The target was a DUF5626 domain-containing protein from Lactobacillales.

Target sequence: MKKLVINFFVLGGGFFLNGHDTLASETKVNYDLNNHQLLETFTLEEQGEKVTITILDNSLFSRMPDKTYTVSKSKNNAWTISYKVNVKKNKITAAHSGQFTEIQGSFSNTSVKRHSDSLAIGKGSWKYRSATNVVQAKTTVSNNQLVIQ

Starting binder sequence: NLEKAERKFDSYADQFEEAMEEFEKNKDDDELGDEILEKFSDLADKLLSIAMLTPELFRRFLKLMRKA

Computed backbone of the complex, before any changes:
Amino acid sequence: MKKLVINFFVLGGGFFLNGHDTLASETKVNYDLNNHQLLETFTLEEQGEKVTITILDNSLFSRMPDKTYTVSKSKNNAWTISYKVNVKKNKITAAHSGQFTEIQGSFSNTSVKRHSDSLAIGKGSWKYRSATNVVQAKTTVSNNQLVIQ
Amino acid sequence: NLEKAERKFDSYADQFEEAMEEFEKNKDDDELGDEILEKFSDLADKLLSIAMLTPELFRRFLKLMRKA
């Protein structure tokens, strides 16, 4: 008989909260595969706009030896790109379960794809007002880390 | 459309809480337990995707995860 065991570690809120100076220089997130919290959240700046990246280690809901991580990237008050990556022995074995959510604009031509052992991309065309832009969340495995941008 | 996103979040949150109750009632049934855990994973992903849209929804998501 198996019991549901849920461990949720909250270490100070899960944000990089050192204000304006930190946001100006960040272009990617490094997430350690061997030593991390179950939920980690980071704030980046892309082209003068604030984006948030969250990684959820799905071990809370998994009984399998393969690690599954939910990678989410969001532009505040606009959209979220979220998908799962399966990782084994520092390789991406699958990318799936994409979710494209918006409260402004609309997504089209959305996809989530594993491109190689080290690369997965979730992307879509986001139309807002008169502009259409491709937005994406890219996950790379390197040096025992997920690198998200 | 924030109102639509909030309605979806509310619906998934209700399902998540129902799954918590169902799991507790059936904790001795391994097959049903595995099914409920898969439902938890799916709901958590859906909730997170919406929750990241605003700080208010993210706080609600964190409260749900602490209950579980």
């Amino acid at each position: 008989m198996k019991k549901l065991v849920i461990n949720f570690f909250v270490l100070g809120g899960g944000f990089f909260l050192n204000g304006h100076d930190t946001l100006a220089s960040e272009t990617k997130v490094n997430y350690d595969l061997n030593n991390h919290q179950l939920l980690e959240t980071f704030t980046l700046e892309e082209q003068g706009e604030k984006v948030t990246i969250t990684i959820l280690d799905n071990s809370l809901f998994s009984r399998m030896p393969d690690k599954t991580y939910t990678v989410s990237k969001s532009k505040n008050n606009a959209w979220t790109i979220s998908y799962k990556v399966n990782v084994k022995k520092n390789k991406i074995t699958a990318a799936h379960s994409g979710q494209f959510t918006e409260i402004q604009g609309s997504f089209s031509n959305t996809s989530v794809k594993r491109h190689s052992d080290s690369l997965a991309i979730g992307k879509g065309s986001w139309k807002y007002r008169s502009a259409t832009n491709v937005v994406q969340a890219k996950t790379t495995v390197s040096n025992n880390q997920l690198v998200i941008q | 459309n924030l109102e639509k996103a909030e309605r979806k979040f509310d619906s998934y949150a209700d399902q998540f809480e129902e799954a918590m109750e169902e799991f507790e009632k059936n904790k001795d049934d391994d097959e049903l337990g595995d099914e409920i855990l898969e439902k938890f994973s799916d709901l958590a992903d859906k909730l997170l995707s919406i929750a990241m849209l605003t700080p208010e929804l993210f706080r609600r998501f964190l409260k749900l995860m602490r209950k579980a």

All structures and binding outcomes here were predicted by computation, not measured.

## Mutant 1: Asn1

The binder received tyrosine in place of Asn1, whose backbone had hydrogen-bonded to that of target Ile103. The mutant scored below the starting design. It could not be placed reliably on the target, and a backbone bond alone did not explain why the side chain mattered.

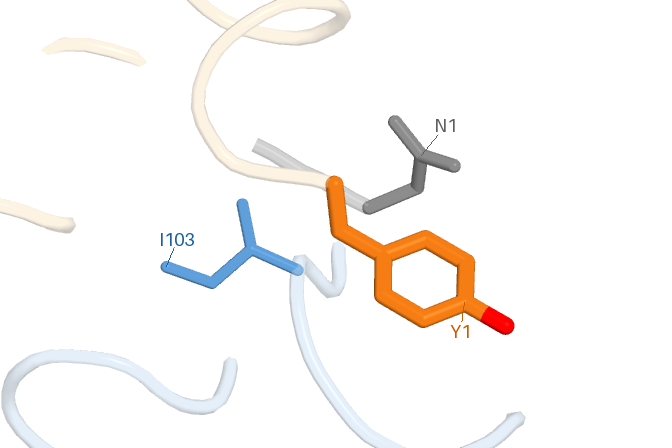
Tyrosine (orange) in place of binder Asn1 (gray), with target Ile103 (blue). Throughout, dashed lines are the polar contacts of just the one model drawn; some don't hold up in repeat predictions, and the text doesn't count them.

## Mutant 2: Asp34

Phenylalanine was tried in place of Asp34, a helix 2 residue salt-bridged to target Arg63. Predicted affinity was essentially unchanged, and the starting design stayed. The ring lay against Arg63 while binder Asp42 gained a salt bridge to target Lys84, perhaps offsetting the lost charge pair.

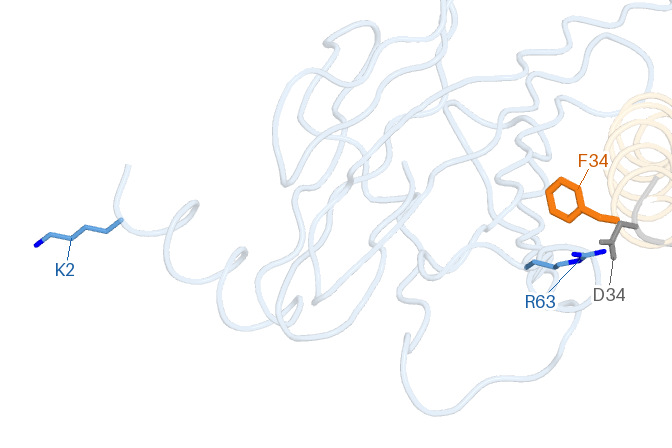
Phenylalanine in place of binder Asp34, with target Lys2 and Arg63.

## Mutant 3: Met52

Valine went in place of Met52 in helix 2, which had nestled against target Thr52, Ile53, Thr54, Ser72, Lys73, Ser74 and Thr80. The mutation was computed to be unfavorable. No dependable pose emerged. Short, branched valine probably could not reach across these strands as methionine had.

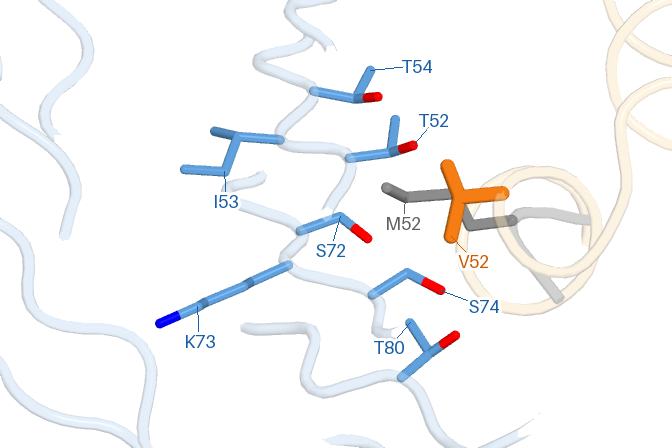
Valine in place of binder Met52, with target Thr52 to Thr54, Ser72 to Ser74, and Thr80.

## Mutant 4: Asn1

This mutant carried isoleucine in place of Asn1, the backbone partner of target Ile103. It was expected to reduce affinity, and its binding mode was uncertain. Asparagine may cap the start of helix 1 in a way that neither isoleucine nor tyrosine can.

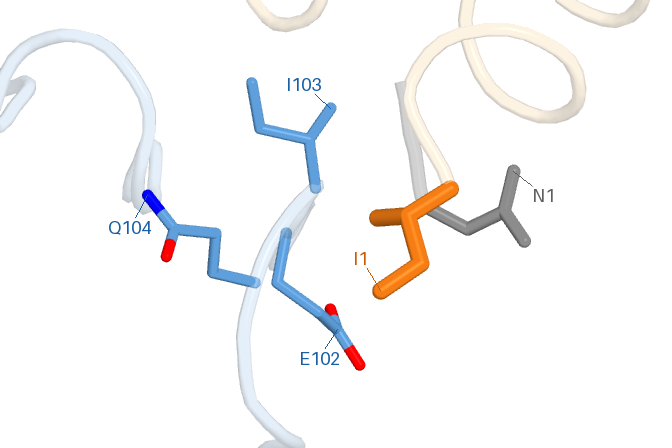
Isoleucine in place of binder Asn1, with target Glu102, Ile103 and Gln104.

## Mutant 5: Phe23

Helix 1 received tyrosine in place of Phe23, which had rested on target Leu4. The mutant scored far above the starting design and became the best design so far. Tyrosine only grazed target Met1 and Arg63, but binder Lys27 gained a backbone hydrogen bond to Arg63, and binder Leu37 and Leu48 reached target Ser62 and Ser72, respectively. The benefit may have come from this wider resettling around a more polar ring.

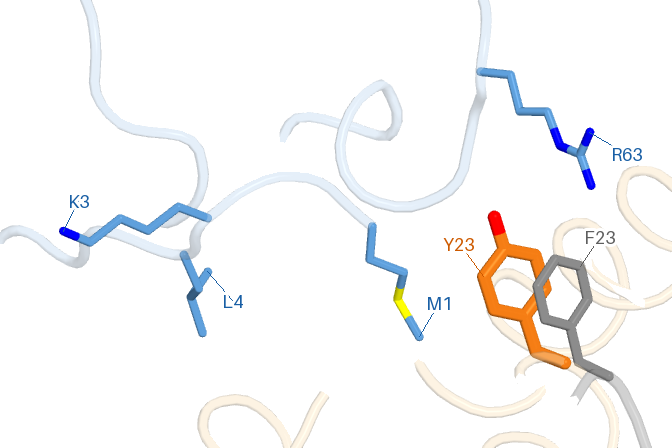
Tyrosine in place of binder Phe23, with target Met1, Lys3, Leu4 and Arg63.

## Mutant 6: Arg66

Alanine was put in place of Arg66, a helix 3 residue that had brushed target Leu4 and Ile6. The mutant scored about level with the best design so far and was not kept. Alanine still grazed Leu4, and the long, charged side chain had apparently added little.

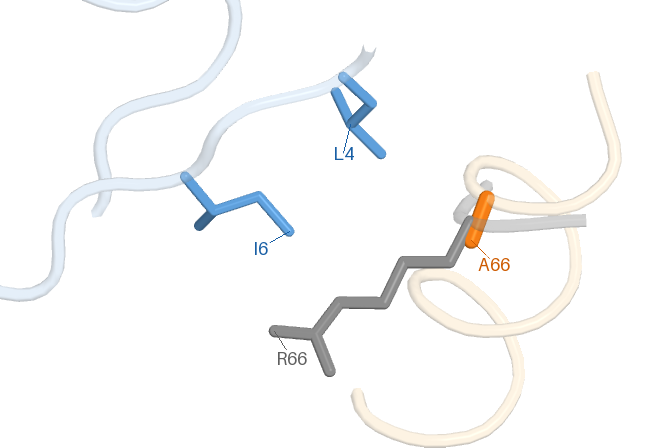
Alanine in place of binder Arg66, with target Leu4 and Ile6.

## Mutant 7: Leu37

Isoleucine went in place of Leu37, which had packed from helix 2 against target Phe61, Ser62 and Arg63. This was computed to be strongly unfavorable. The complex could not be modeled with confidence. Branching next to the backbone may have spoiled a close fit, despite the similar hydrophobicity.

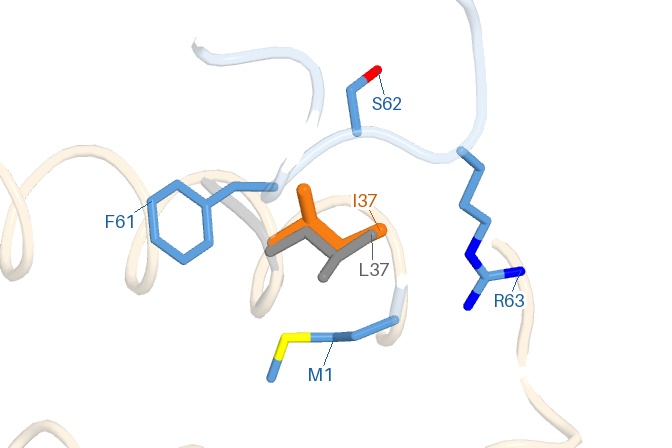
Isoleucine in place of binder Leu37, overlaid on the earlier design's pose, with target Met1, Phe61, Ser62 and Arg63.

## Mutant 8: Ser41

Helix 2 received aspartate in place of Ser41, which had touched target Phe61 and hydrogen-bonded to target Asn58 and Lys84. The mutation was expected to reduce affinity sharply. Aspartate kept the Asn58 and Phe61 contacts and formed a salt bridge with Lys84, but binder Leu37 lost target Ser62, and binder Leu62 lost target Leu39. Confining a charge beside Phe61, near the binder's own Asp42 and Asp45, may have cost more than the bridge returned.

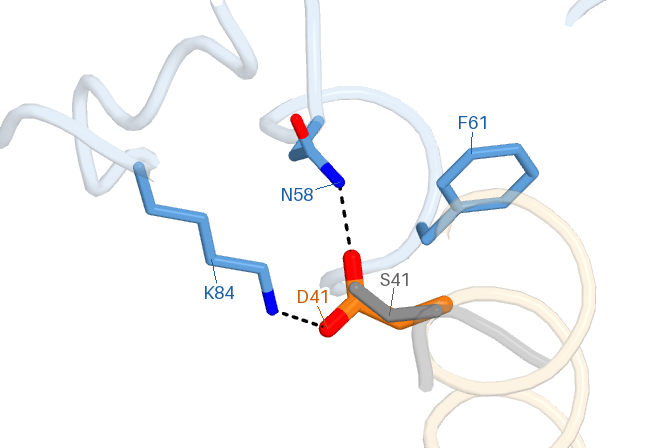
Aspartate in place of binder Ser41, with target Asn58, Phe61 and Lys84.

## Mutant 9: Leu53

Lysine was tried in place of Leu53 in helix 2, which had leaned on target Trp79 and Ile103 and shared a backbone hydrogen bond with target Asn77. The mutant scored far below the best design so far. It found no reliable pose, plausibly because this hydrophobic patch could not accommodate a charge.

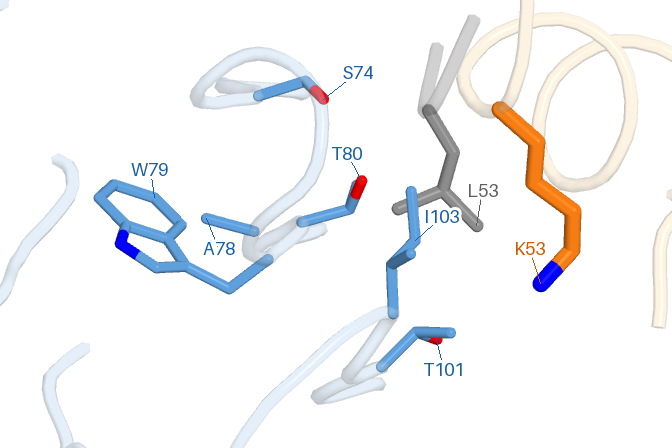
Lysine in place of binder Leu53, with target residues including Trp79, Thr101 and Ile103.

## Mutant 10: Ser49

Glutamine went in place of Ser49, a helix 2 residue hydrogen-bonded to target Thr101 and, by a backbone bond, to target Thr80. The change was computed to be highly unfavorable and left the binder's placement uncertain. The helix probably lay too close to the strands here for a longer side chain.

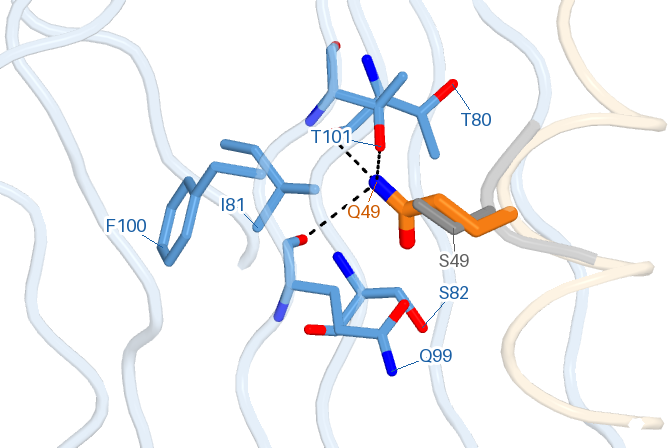
Glutamine in place of binder Ser49, with target Thr80 to Ser82 and Gln99 to Thr101.

## Mutant 11: Gly33

This mutant had tyrosine in place of Gly33 in helix 2, which had only skimmed target Arg63. It was expected to reduce affinity greatly. The ring met target Lys2 and Arg63, and binder Tyr23 hydrogen-bonded to the Lys2 backbone. However, binder Lys27 lost its bond to Arg63, and binder Leu37 left target Ser62 and Arg63, suggesting that the added bulk displaced this loop.

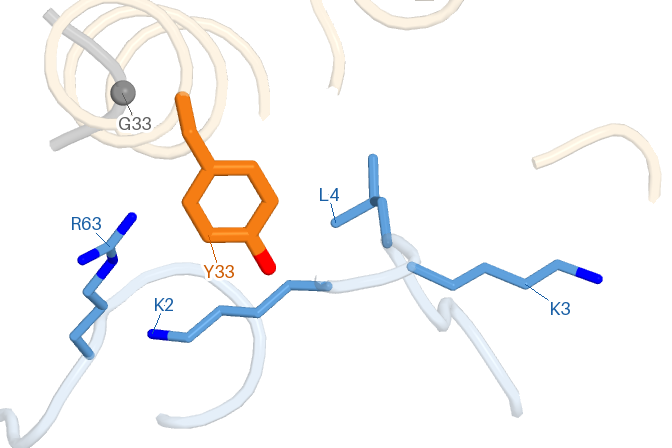
Tyrosine in place of binder Gly33, with target Lys2, Lys3, Leu4 and Arg63.

## Mutant 12: Phe40

Methionine was put in place of Phe40 in helix 2, which had lain against target Met1 and Phe61. The mutation was computed to be favorable and was carried forward with Tyr23. Methionine kept the same partners, binder Asp30 traded its salt bridge with target Arg63 for a backbone hydrogen bond, and binder Asp45 settled against target Thr70. A flexible chain may have let the helix sit more snugly than the rigid ring had.

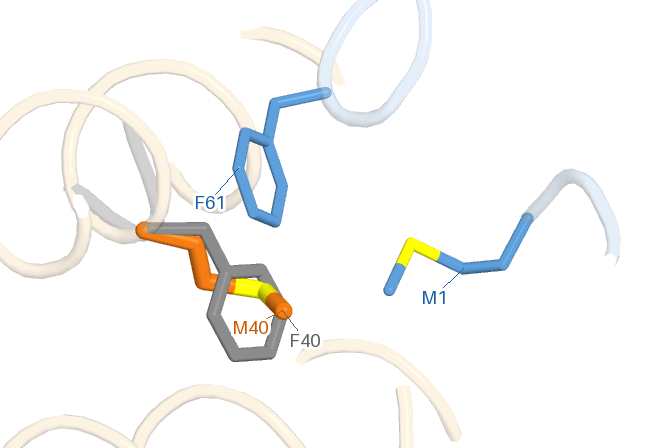
Methionine in place of binder Phe40, with target Met1 and Phe61.

## Mutant 13: Leu62

Helix 3 received valine in place of Leu62, which had contacted target Ile6, Phe8 and Leu39. The mutation was computed to be roughly neutral, and leucine stayed. Valine reached only Ile6, so the other contacts probably contributed little.

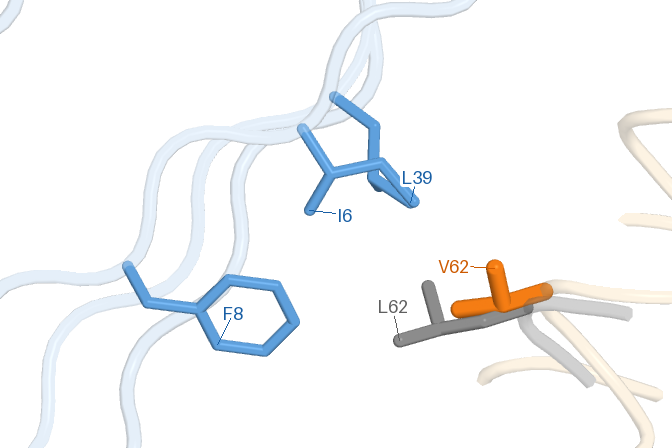
Valine in place of binder Leu62, with target Ile6, Phe8 and Leu39.

## Mutant 14: Ala5

Phenylalanine went in place of Ala5, a helix 1 residue in faint contact with target Ile103. The mutant scored below the best design so far. The ring covered target Thr101, Glu102 and Ile103, but binder Asp45 lost its packing against target Thr70. The extra bulk may have tilted the binder away from a better fit.

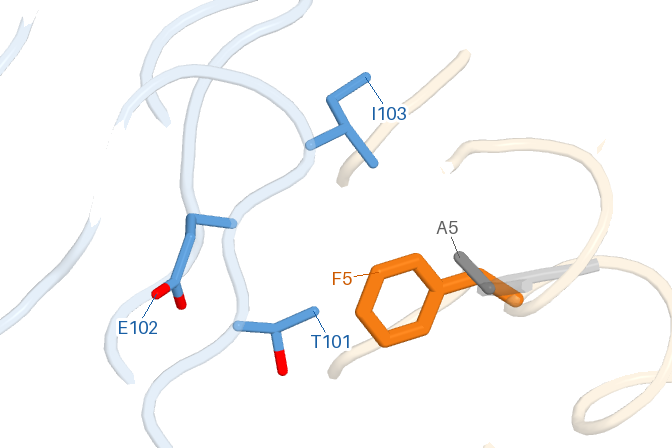
Phenylalanine in place of binder Ala5, with target Thr101, Glu102 and Ile103.

## Mutant 15: Asp45

Threonine was tried in place of Asp45 in helix 2, which had a salt bridge to target Lys84 and both packed against and hydrogen-bonded to target Thr70. Expected to enhance affinity, the mutation joined the best design so far. Threonine held Thr70 in the same way, without the bridge. Binder Ser49 gained a hydrogen bond to target Ser82 and a backbone one to target Thr101, and binder Leu53 reached target Glu102. A neutral side chain perhaps let the helix approach the strands more closely.

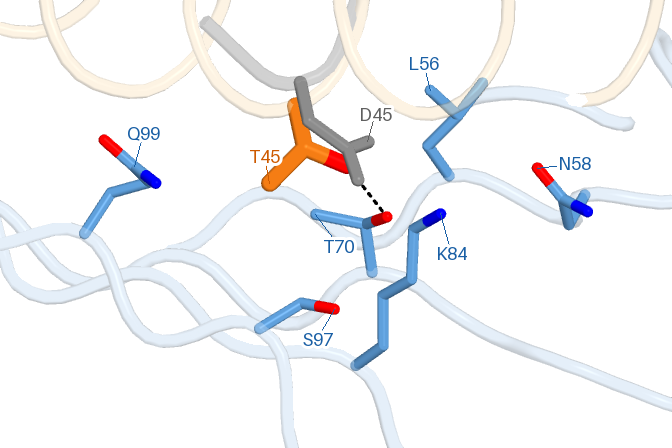
Threonine in place of binder Asp45, with target residues including Leu56, Thr70 and Lys84.

## Mutant 16: Arg66

Lysine went in place of Arg66 in helix 3, at the fringe of target Leu4 and Ile6. Predicted affinity hardly moved, and arginine was retained. Lysine made the same glancing contacts, consistent with a peripheral position.

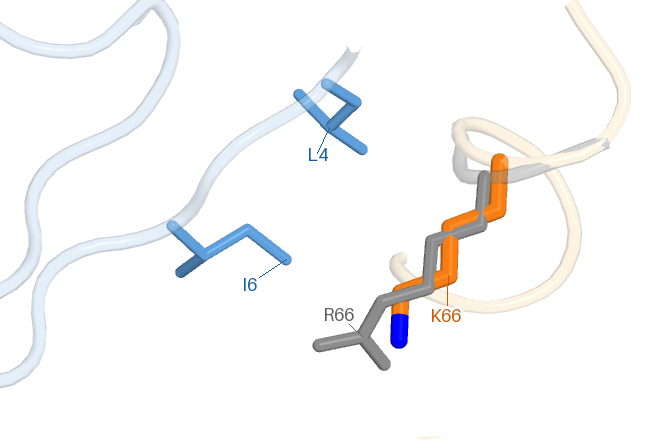
Lysine in place of binder Arg66, with target Leu4 and Ile6.

## The best design and what the predictions favored

The best design combined tyrosine in place of Phe23, methionine in place of Phe40 and threonine in place of Asp45. It scored far above the start, with a confidently modeled interface.

Final binder sequence: NLEKAERKFDSYADQFEEAMEEYEKNKDDDELGDEILEKMSDLATKLLSIAMLTPELFRRFLKLMRKA

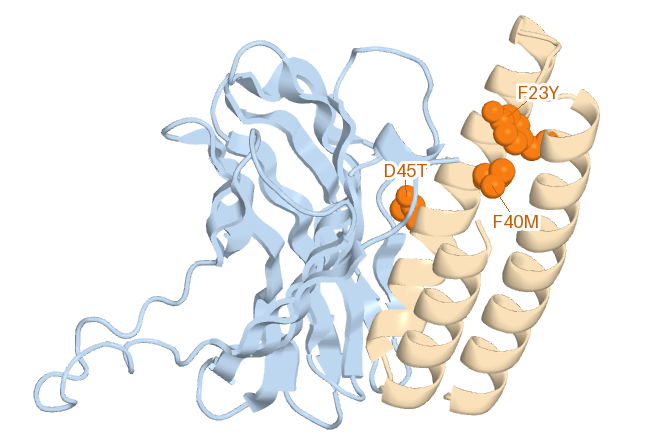
The final complex, with the target in pale blue, the binder in pale orange and the side chains changed from the start as orange spheres.

The predictions favored an interface carried by binder helix 2, with hydrophobic side chains of particular shapes: Leu37 and flexible Met40 around target Phe61, long Met52 across the strands, and Leu53 on target Trp79 and Ile103. Between them, small, neutral hydroxyl residues suited binder positions 41, 45 and 49, hydrogen-bonding to target Asn58, Thr70, Ser82, Lys84 and Thr101. Elsewhere in the binder, Tyr23 and Asn1 were preferred, while positions 34, 62 and 66 tolerated the mutations tried.

The predictions disfavored bulk at binder positions 5, 33 and 49, branching next to the backbone at 37 and 52, a negative charge at 41 and a positive one at 53. The seating of the whole helix appeared to matter more for predicted affinity than an added salt bridge or extra local packing.